# A helical minibinder against a MarR family regulator

The surface this binder covers is mostly helical, with a hydrophobic stretch bordered by charged side chains and exposed loop backbone. It belongs to a MarR family winged helix-turn-helix transcriptional regulator from Sphingorhabdus sp.

Target sequence: MSNRFQITALTKRLTPSVGRDLAPKCDAAPTGTELQSFIKMLLKFQHDKFKFFDPAVLSGPSWEILLDTTEASLRGEAIPASAASATTLVPLSTALRHVNNLVDAGLVRRWIDPTDKRRTSLELEPHALVAMQRYLESAWKLQRQVG

The 75-residue starting minibinder: MKLSEEEKKQLKQYFFMLLMDYGGIMFIIAMAEANKDDDDDDDDEDAVEEAADDIVEAMEEAMDEFDEFLDEINS

This is the structural model for those sequences.
Amino acid sequence: MSNRFQITALTKRLTPSVGRDLAPKCDAAPTGTELQSFIKMLLKFQHDKFKFFDPAVLSGPSWEILLDTTEASLRGEAIPASAASATTLVPLSTALRHVNNLVDAGLVRRWIDPTDKRRTSLELEPHALVAMQRYLESAWKLQRQVG
Amino acid sequence: MKLSEEEKKQLKQYFFMLLMDYGGIMFIIAMAEANKDDDDDDDDEDAVEEAADDIVEAMEEAMDEFDEFLDEINS
Repeated sequence: MSNRFQITALTKRLTPSVGRDLAPKCDAAPTGTELQSFIKMLLKFQHDKFKFFDPAVLSGPSWEILLDTTEASLRGEAIPASAASATTLVPLSTALRHVNNLVDAGLVRRWIDPTDKRRTSLELEPHALVAMQRYLESAWKLQRQVG
Repeated sequence: MKLSEEEKKQLKQYFFMLLMDYGGIMFIIAMAEANKDDDDDDDDEDAVEEAADDIVEAMEEAMDEFDEFLDEINS
């Protein structure tokens, strides 16, 4: 089965369904440390995926930036905007375009670091952090059932 | 050629990681759509939570189908 066929089938399956009919299958929510470890694993995967897949099909620099910003928020920190290039493995100008898109969507805010005016910092908007934690918690519970 | 149980586990974990990339893109879209509405009521928060649950449910269904596919390879 070709990777293109699997990706088309996956996209079709990710269409939201009309209803939910299941109770939660896992009793415990992850600890903050477990969630941070999960995000780090997802970010590590980003660096390895180009060995097997066309980046244009699976590339999501916005998602990678959100993951990195979420992980920093769980540590009580912001990230420098320049880190987006290292996280996403794209040129800085491309990474900053994705940052701009996230800011325009109201998910991330950007501000000048008061301790170093040459640096711009990124942090997740509070409602986006809540949403990211909800989604990542649900996905973490599913991951524990895989295998 | 048949896949070992350890090989099947590794492939399922890899497939889950691919699903997370697609699910993340879909979730960004859901969050962005909720922010576009000038309706600042609870419906936006409920829609985002519903999207998260729907995406993860679809991922679970895809994982089940992938597991069946791996079993067919071994048959």

The binder's first helix runs from target Phe38 and Phe45, past Tyr135, to His127. Its second follows the target from Arg134 to Val146. All structures, and whether each mutation helps or hurts binding, are computed predictions that no measurement has confirmed. Each candidate is made from the current lead and compared with it.

## Around target Tyr135 and Leu142

F27L changes a first-helix phenylalanine that rests against target Ala131, Met132 and Tyr135. The modelled interface improves, and this becomes the current lead. Leucine gives up Ala131, but the binder shifts: its Met20 gains a backbone hydrogen bond to target Tyr135, its Met31 reaches target Ala128, and its Ala52 meets target Arg134. The smaller hydrophobic side chain probably lets both helices settle better.

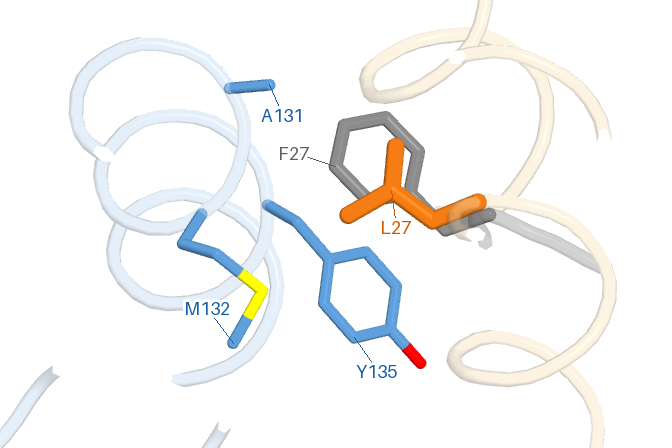
F27L beside target Ala131, Met132 and Tyr135, with the old side chain gray, the new one orange and target residues blue. Throughout, dashed lines are the polar contacts of just the one model drawn; some don't hold up in repeat predictions, and the text doesn't count them.

On the second helix, E60I replaces a glutamate lying against target Leu142. By the model, this candidate is less likely to bind. Isoleucine still touches Leu142, but the binder moves and its Val56 loses that same partner. A side chain branched close to the backbone may fit awkwardly here, despite being more hydrophobic.

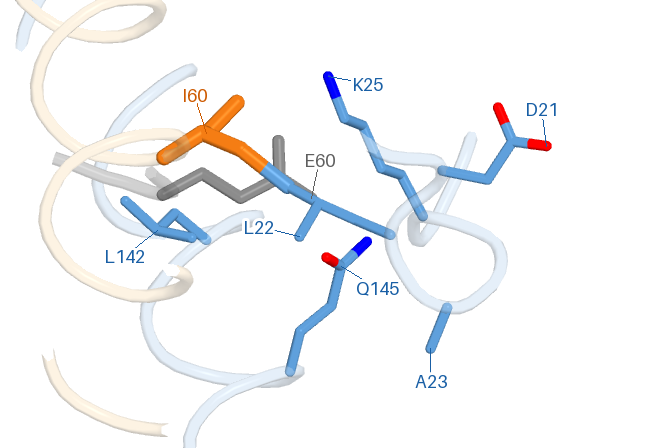
E60I with nearby target residues, including Leu22, Leu142 and Gln145.

## The patches at target Trp63 and Phe38

Binder Ile28 nestles against target Ser62, Trp63 and Leu66, and I28L swaps it for its isomer. The modelled interface deteriorates. In a shifted pose, leucine keeps only Leu66. Since the two side chains are the same size, the patch appears to select for isoleucine's shape.

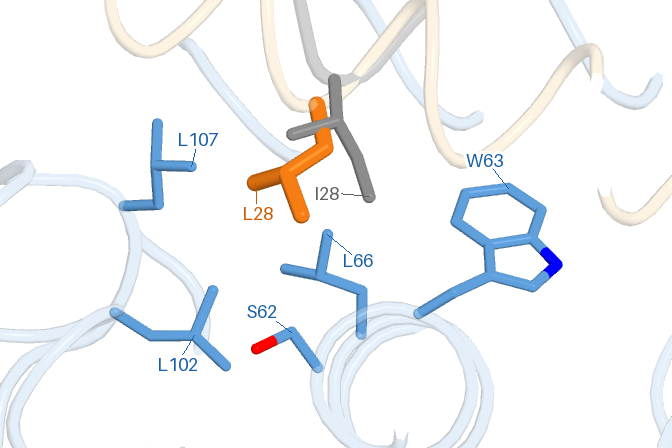
I28L among target Ser62, Trp63, Leu66, Leu102 and Leu107.

F16D puts aspartate in place of a first-helix ring that contacts target Phe38, Ala139, Leu142 and Gln143. The model makes binding far less likely. It cannot place this binder reliably, so no new contacts can be read. A short, charged group presumably leaves the mostly nonpolar pocket unfilled and is costly to remove from water.

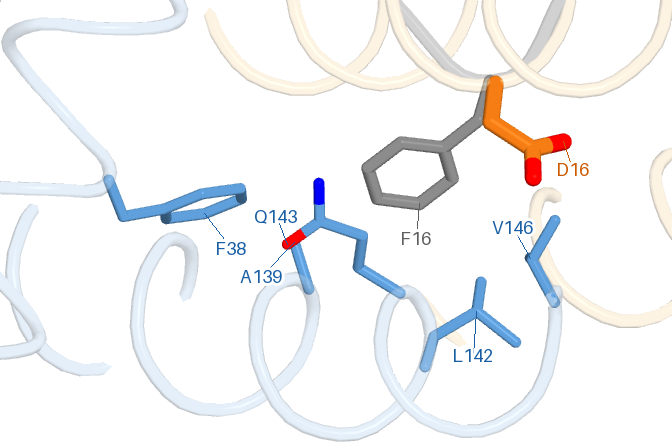
F16D laid onto the earlier pose, with target Phe38, Ala139, Leu142, Gln143 and Val146.

## The target's N-terminal stretch and the Phe38 pocket

A62E lengthens a second-helix alanine that only grazes target Arg13. The modelled interface is essentially unchanged, and the current lead stays. The pose shifts, and glutamate finds no lasting partner: a nearby arginine does not guarantee a salt bridge.

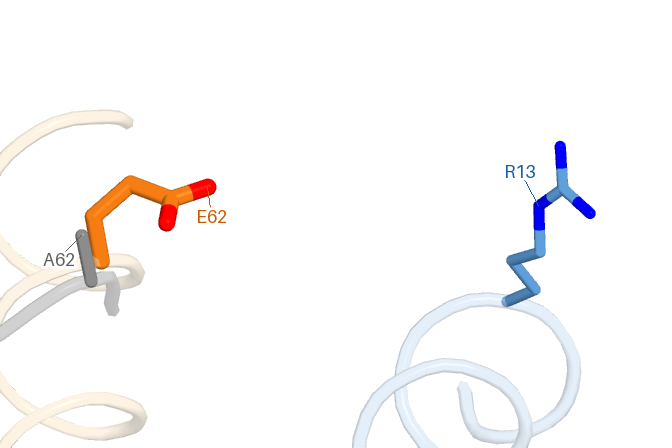
A62E near target Arg13.

F16Q exchanges the binder ring seated among target Phe38, Ala139, Leu142 and Gln143 for a neutral amide. The modelled interface deteriorates sharply, again without a dependable pose. Charge alone therefore cannot explain the aspartate result, and the loss of a large hydrophobic group is the likelier common cause.

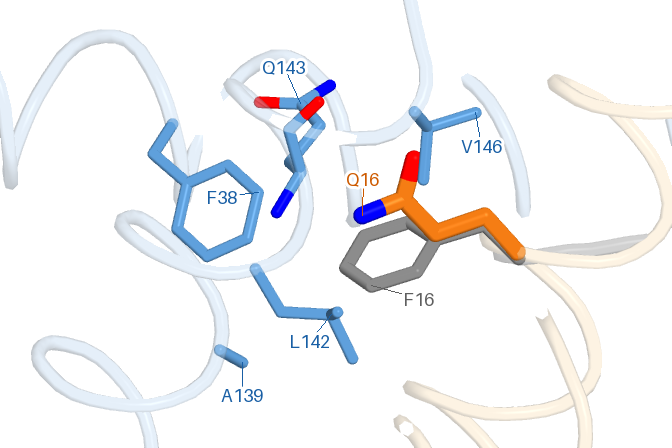
F16Q laid onto the earlier pose, with target Phe38, Ala139, Leu142, Gln143 and Val146.

Binder Glu57, on the second helix, brushes target Arg20, and E57Y makes it aromatic. The candidate is about as likely to bind, by the model, and is not kept. Tyrosine lies against Arg20, while binder Glu49 loses its packing against target Arg134. The gain and loss may cancel.

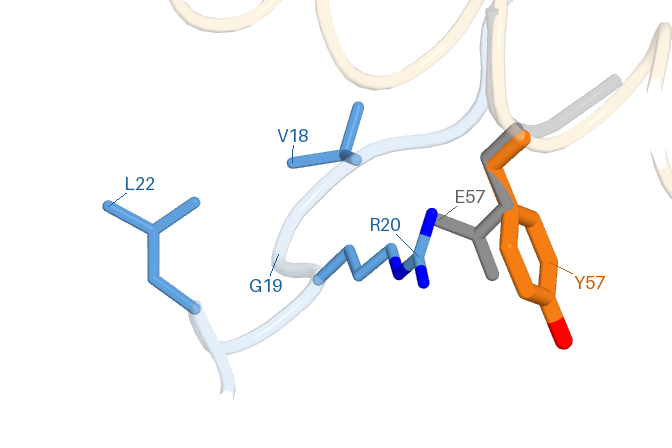
E57Y beside target Val18, Gly19, Arg20 and Leu22.

## The target's loops and the rim near Pro16

N35D alters a first-helix asparagine that hydrogen-bonds to the backbone of target Ala105 and Gly106, and both bonds to and leans on target His127. Binding becomes less likely in the model. The binder shifts, leaving aspartate in only faint contact with these residues. Asparagine's amide can donate hydrogen bonds to backbone carbonyls and a carboxylate cannot, which probably explains the loss.

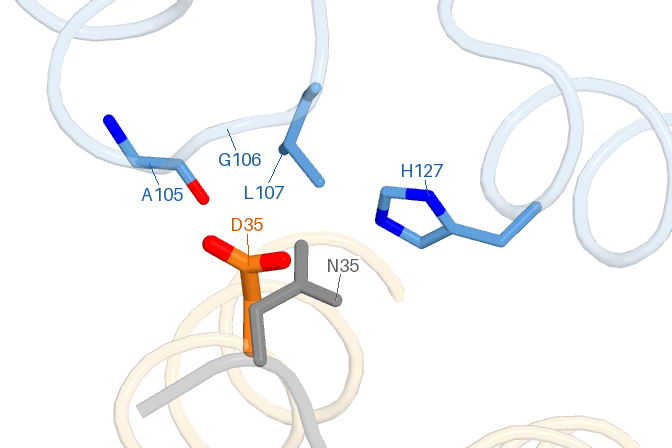
N35D with target Ala105, Gly106, Leu107 and His127.

M26Q replaces a first-helix methionine that skims target Pro16. The modelled interface neither gains nor loses appreciably, so methionine stays. Although the pose moves, glutamine makes no persistent contact, suggesting that this position contributes little.

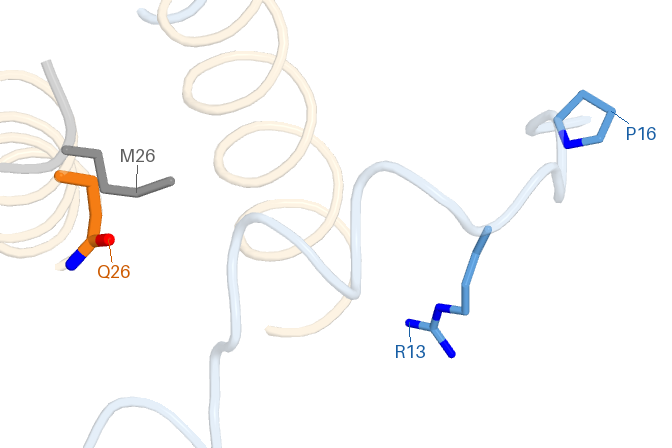
M26Q near target Arg13 and Pro16.

I25E introduces a charge on the first helix, where isoleucine sits against target Ser59. By the model the candidate is more likely to bind, and F27L/I25E becomes the current lead. Glutamate preserves the Ser59 contact and adds a hydrogen bond to the backbone of target Gly60, while binder Asp21 gains one to the backbone of target Ser59. The loop likely offers free backbone NH groups, which a carboxylate can satisfy and a hydrocarbon cannot.

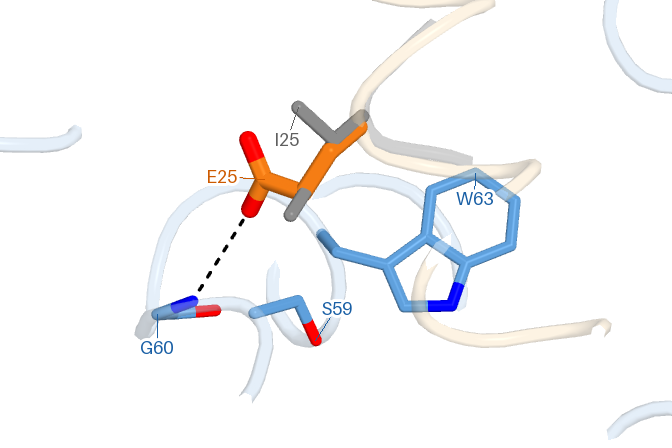
I25E beside target Ser59, Gly60 and Trp63.

## The faces around target Phe45 and Tyr135

Y14E removes a first-helix tyrosine that touches target Phe45 and Phe52 in the starting design but has no stable partner in the current lead. The modelled interface holds level, and the mutation is not adopted. Glutamate is equally unengaged, though binder Asp21 now meets target Phe45. The ring seems dispensable in this pose.

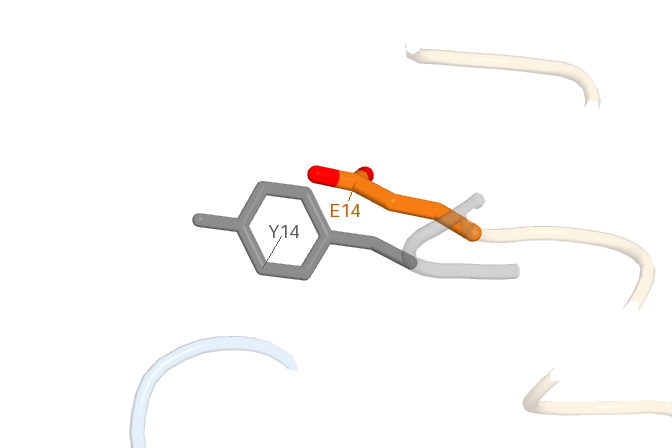
Y14E, with no target residue close enough to draw.

I55F enlarges a second-helix isoleucine that presses against target Tyr135. The result is a large deterioration of the modelled interface. Phenylalanine hardly reaches Tyr135, and the binder is displaced. Its Glu25 loses the bond to target Gly60, its Leu27 leaves target Met132, and its Glu49 leaves target Val130. A new contact between binder Glu61 and target Leu14 does not compensate. The ring is probably too bulky for this seat, disturbing both helices.

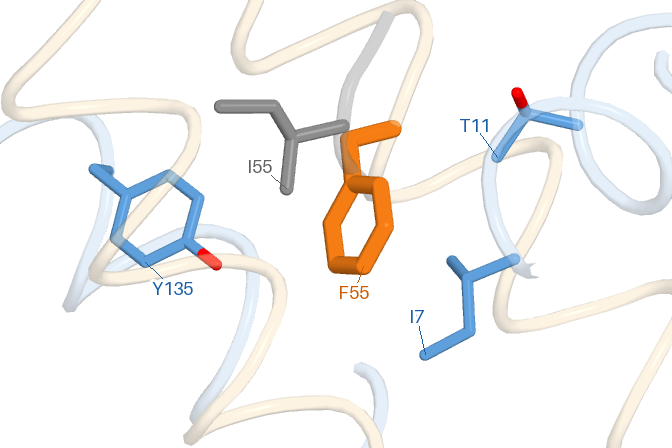
I55F with target Ile7, Thr11 and Tyr135.

D21N neutralizes a first-helix aspartate that forms a salt bridge with target Lys49 and hydrogen-bonds to target Gln46 and Ser59, including the serine's backbone. The model finds binding about equally likely, and the current lead stands. Asparagine retains only the Gln46 bond. Binder Tyr14 regains target Phe45, while binder Leu18 and Glu25 stop packing against target Phe53 and Ser59, respectively. The contacts do not explain why these losses cost so little.

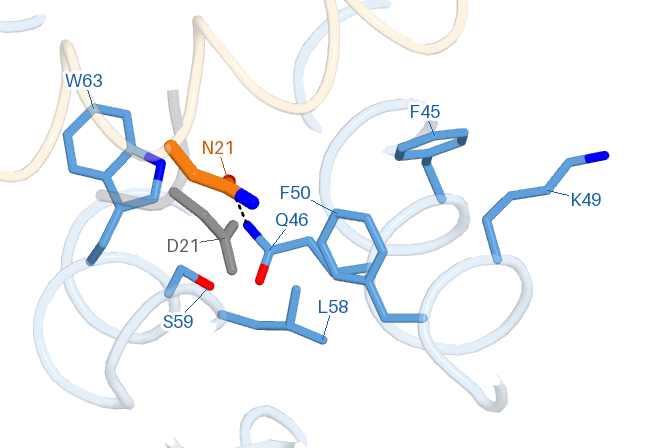
D21N among target residues including Phe45, Gln46, Lys49 and Ser59.

Binder Met17 lies across target Met41, Leu42 and Phe45, and M17F gives it a ring. This makes no real difference to the modelled interface and is not carried forward. Phenylalanine covers the same residues, though binder Asp21 loses its bond to the backbone of target Ser59. The patch apparently accepts either hydrophobic shape.

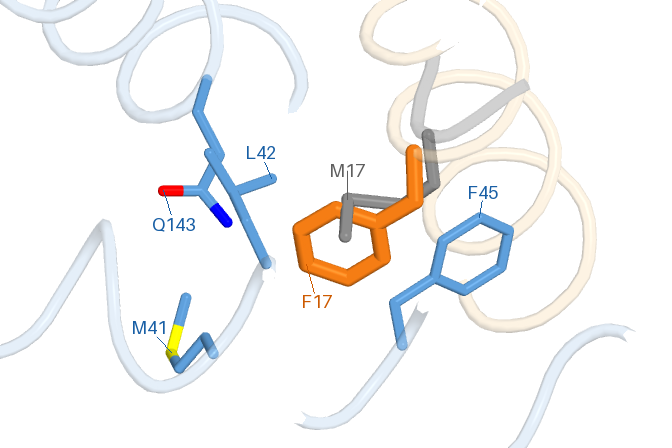
M17F with target Met41, Leu42, Phe45 and Gln143.

## Along the target's C-terminal helix

E60Q removes the charge from the binder glutamate resting on target Leu142. The modelled likelihood of binding stays about the same, and glutamate is retained. Glutamine makes the same contact. Together with E60I, this suggests that a long, flexible, polar side chain matters more here than charge.

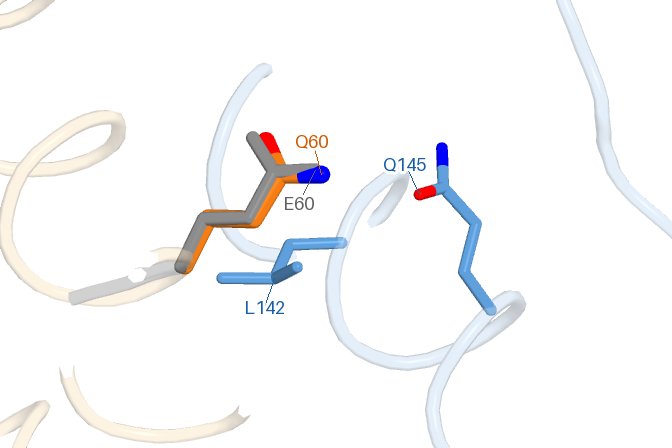
E60Q near target Leu142 and Gln145, with the old binder laid onto the new pose.

E49D shortens a second-helix glutamate that touches target Val130 and forms a salt bridge with target Arg134. The modelled interface is comparable, leaving the current lead in place. Aspartate keeps the bridge and lies against Arg134 instead of Val130, while binder Phe66 picks up target Phe5. The flexible arginine can probably pair with either acid.

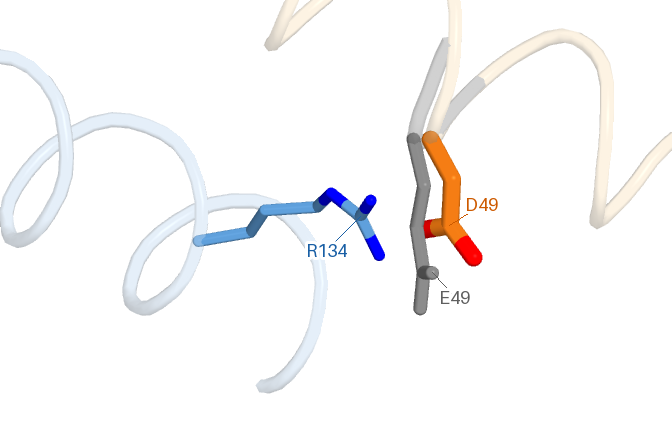
E49D beside target Arg134, with the old binder laid onto the new pose.

## The whole interface

The best design is F27L/I25E. By the model it is far more likely to bind than the starting design, and its interface is predicted with confidence.

Final sequence: MKLSEEEKKQLKQYFFMLLMDYGGEMLIIAMAEANKDDDDDDDDEDAVEEAADDIVEAMEEAMDEFDEFLDEINS

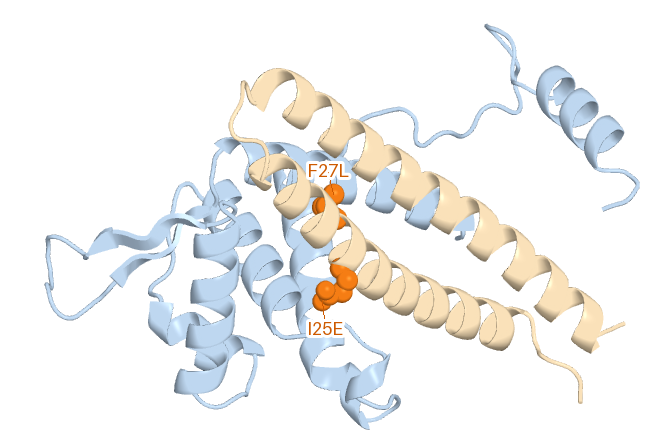
The final complex, with the target pale blue, the binder pale orange and the F27L/I25E side chains as orange spheres.

The predictions favor a hydrophobic core fitted by shape. On the binder, that means a large nonpolar residue such as Phe16 against target Phe38 and Leu142, Ile28 against target Trp63, and the medium-sized Leu27 and Ile55 around target Tyr135. Binder position 17 takes methionine or phenylalanine.

At the target's loops, they favor polar groups matched to the backbone: an acceptor, binder Glu25, for target Gly60, and a donor, binder Asn35, for target Ala105 and Gly106. Either acid at binder position 49 pairs with target Arg134, and the mutations tried at binder positions 14, 21, 26, 57 and 62 make little difference.

In the binder, the predictions argue most strongly against polar residues at position 16 and a bulky ring at 55. They also disfavor phenylalanine at 27, leucine at 28, aspartate at 35, and isoleucine at 25 or 60.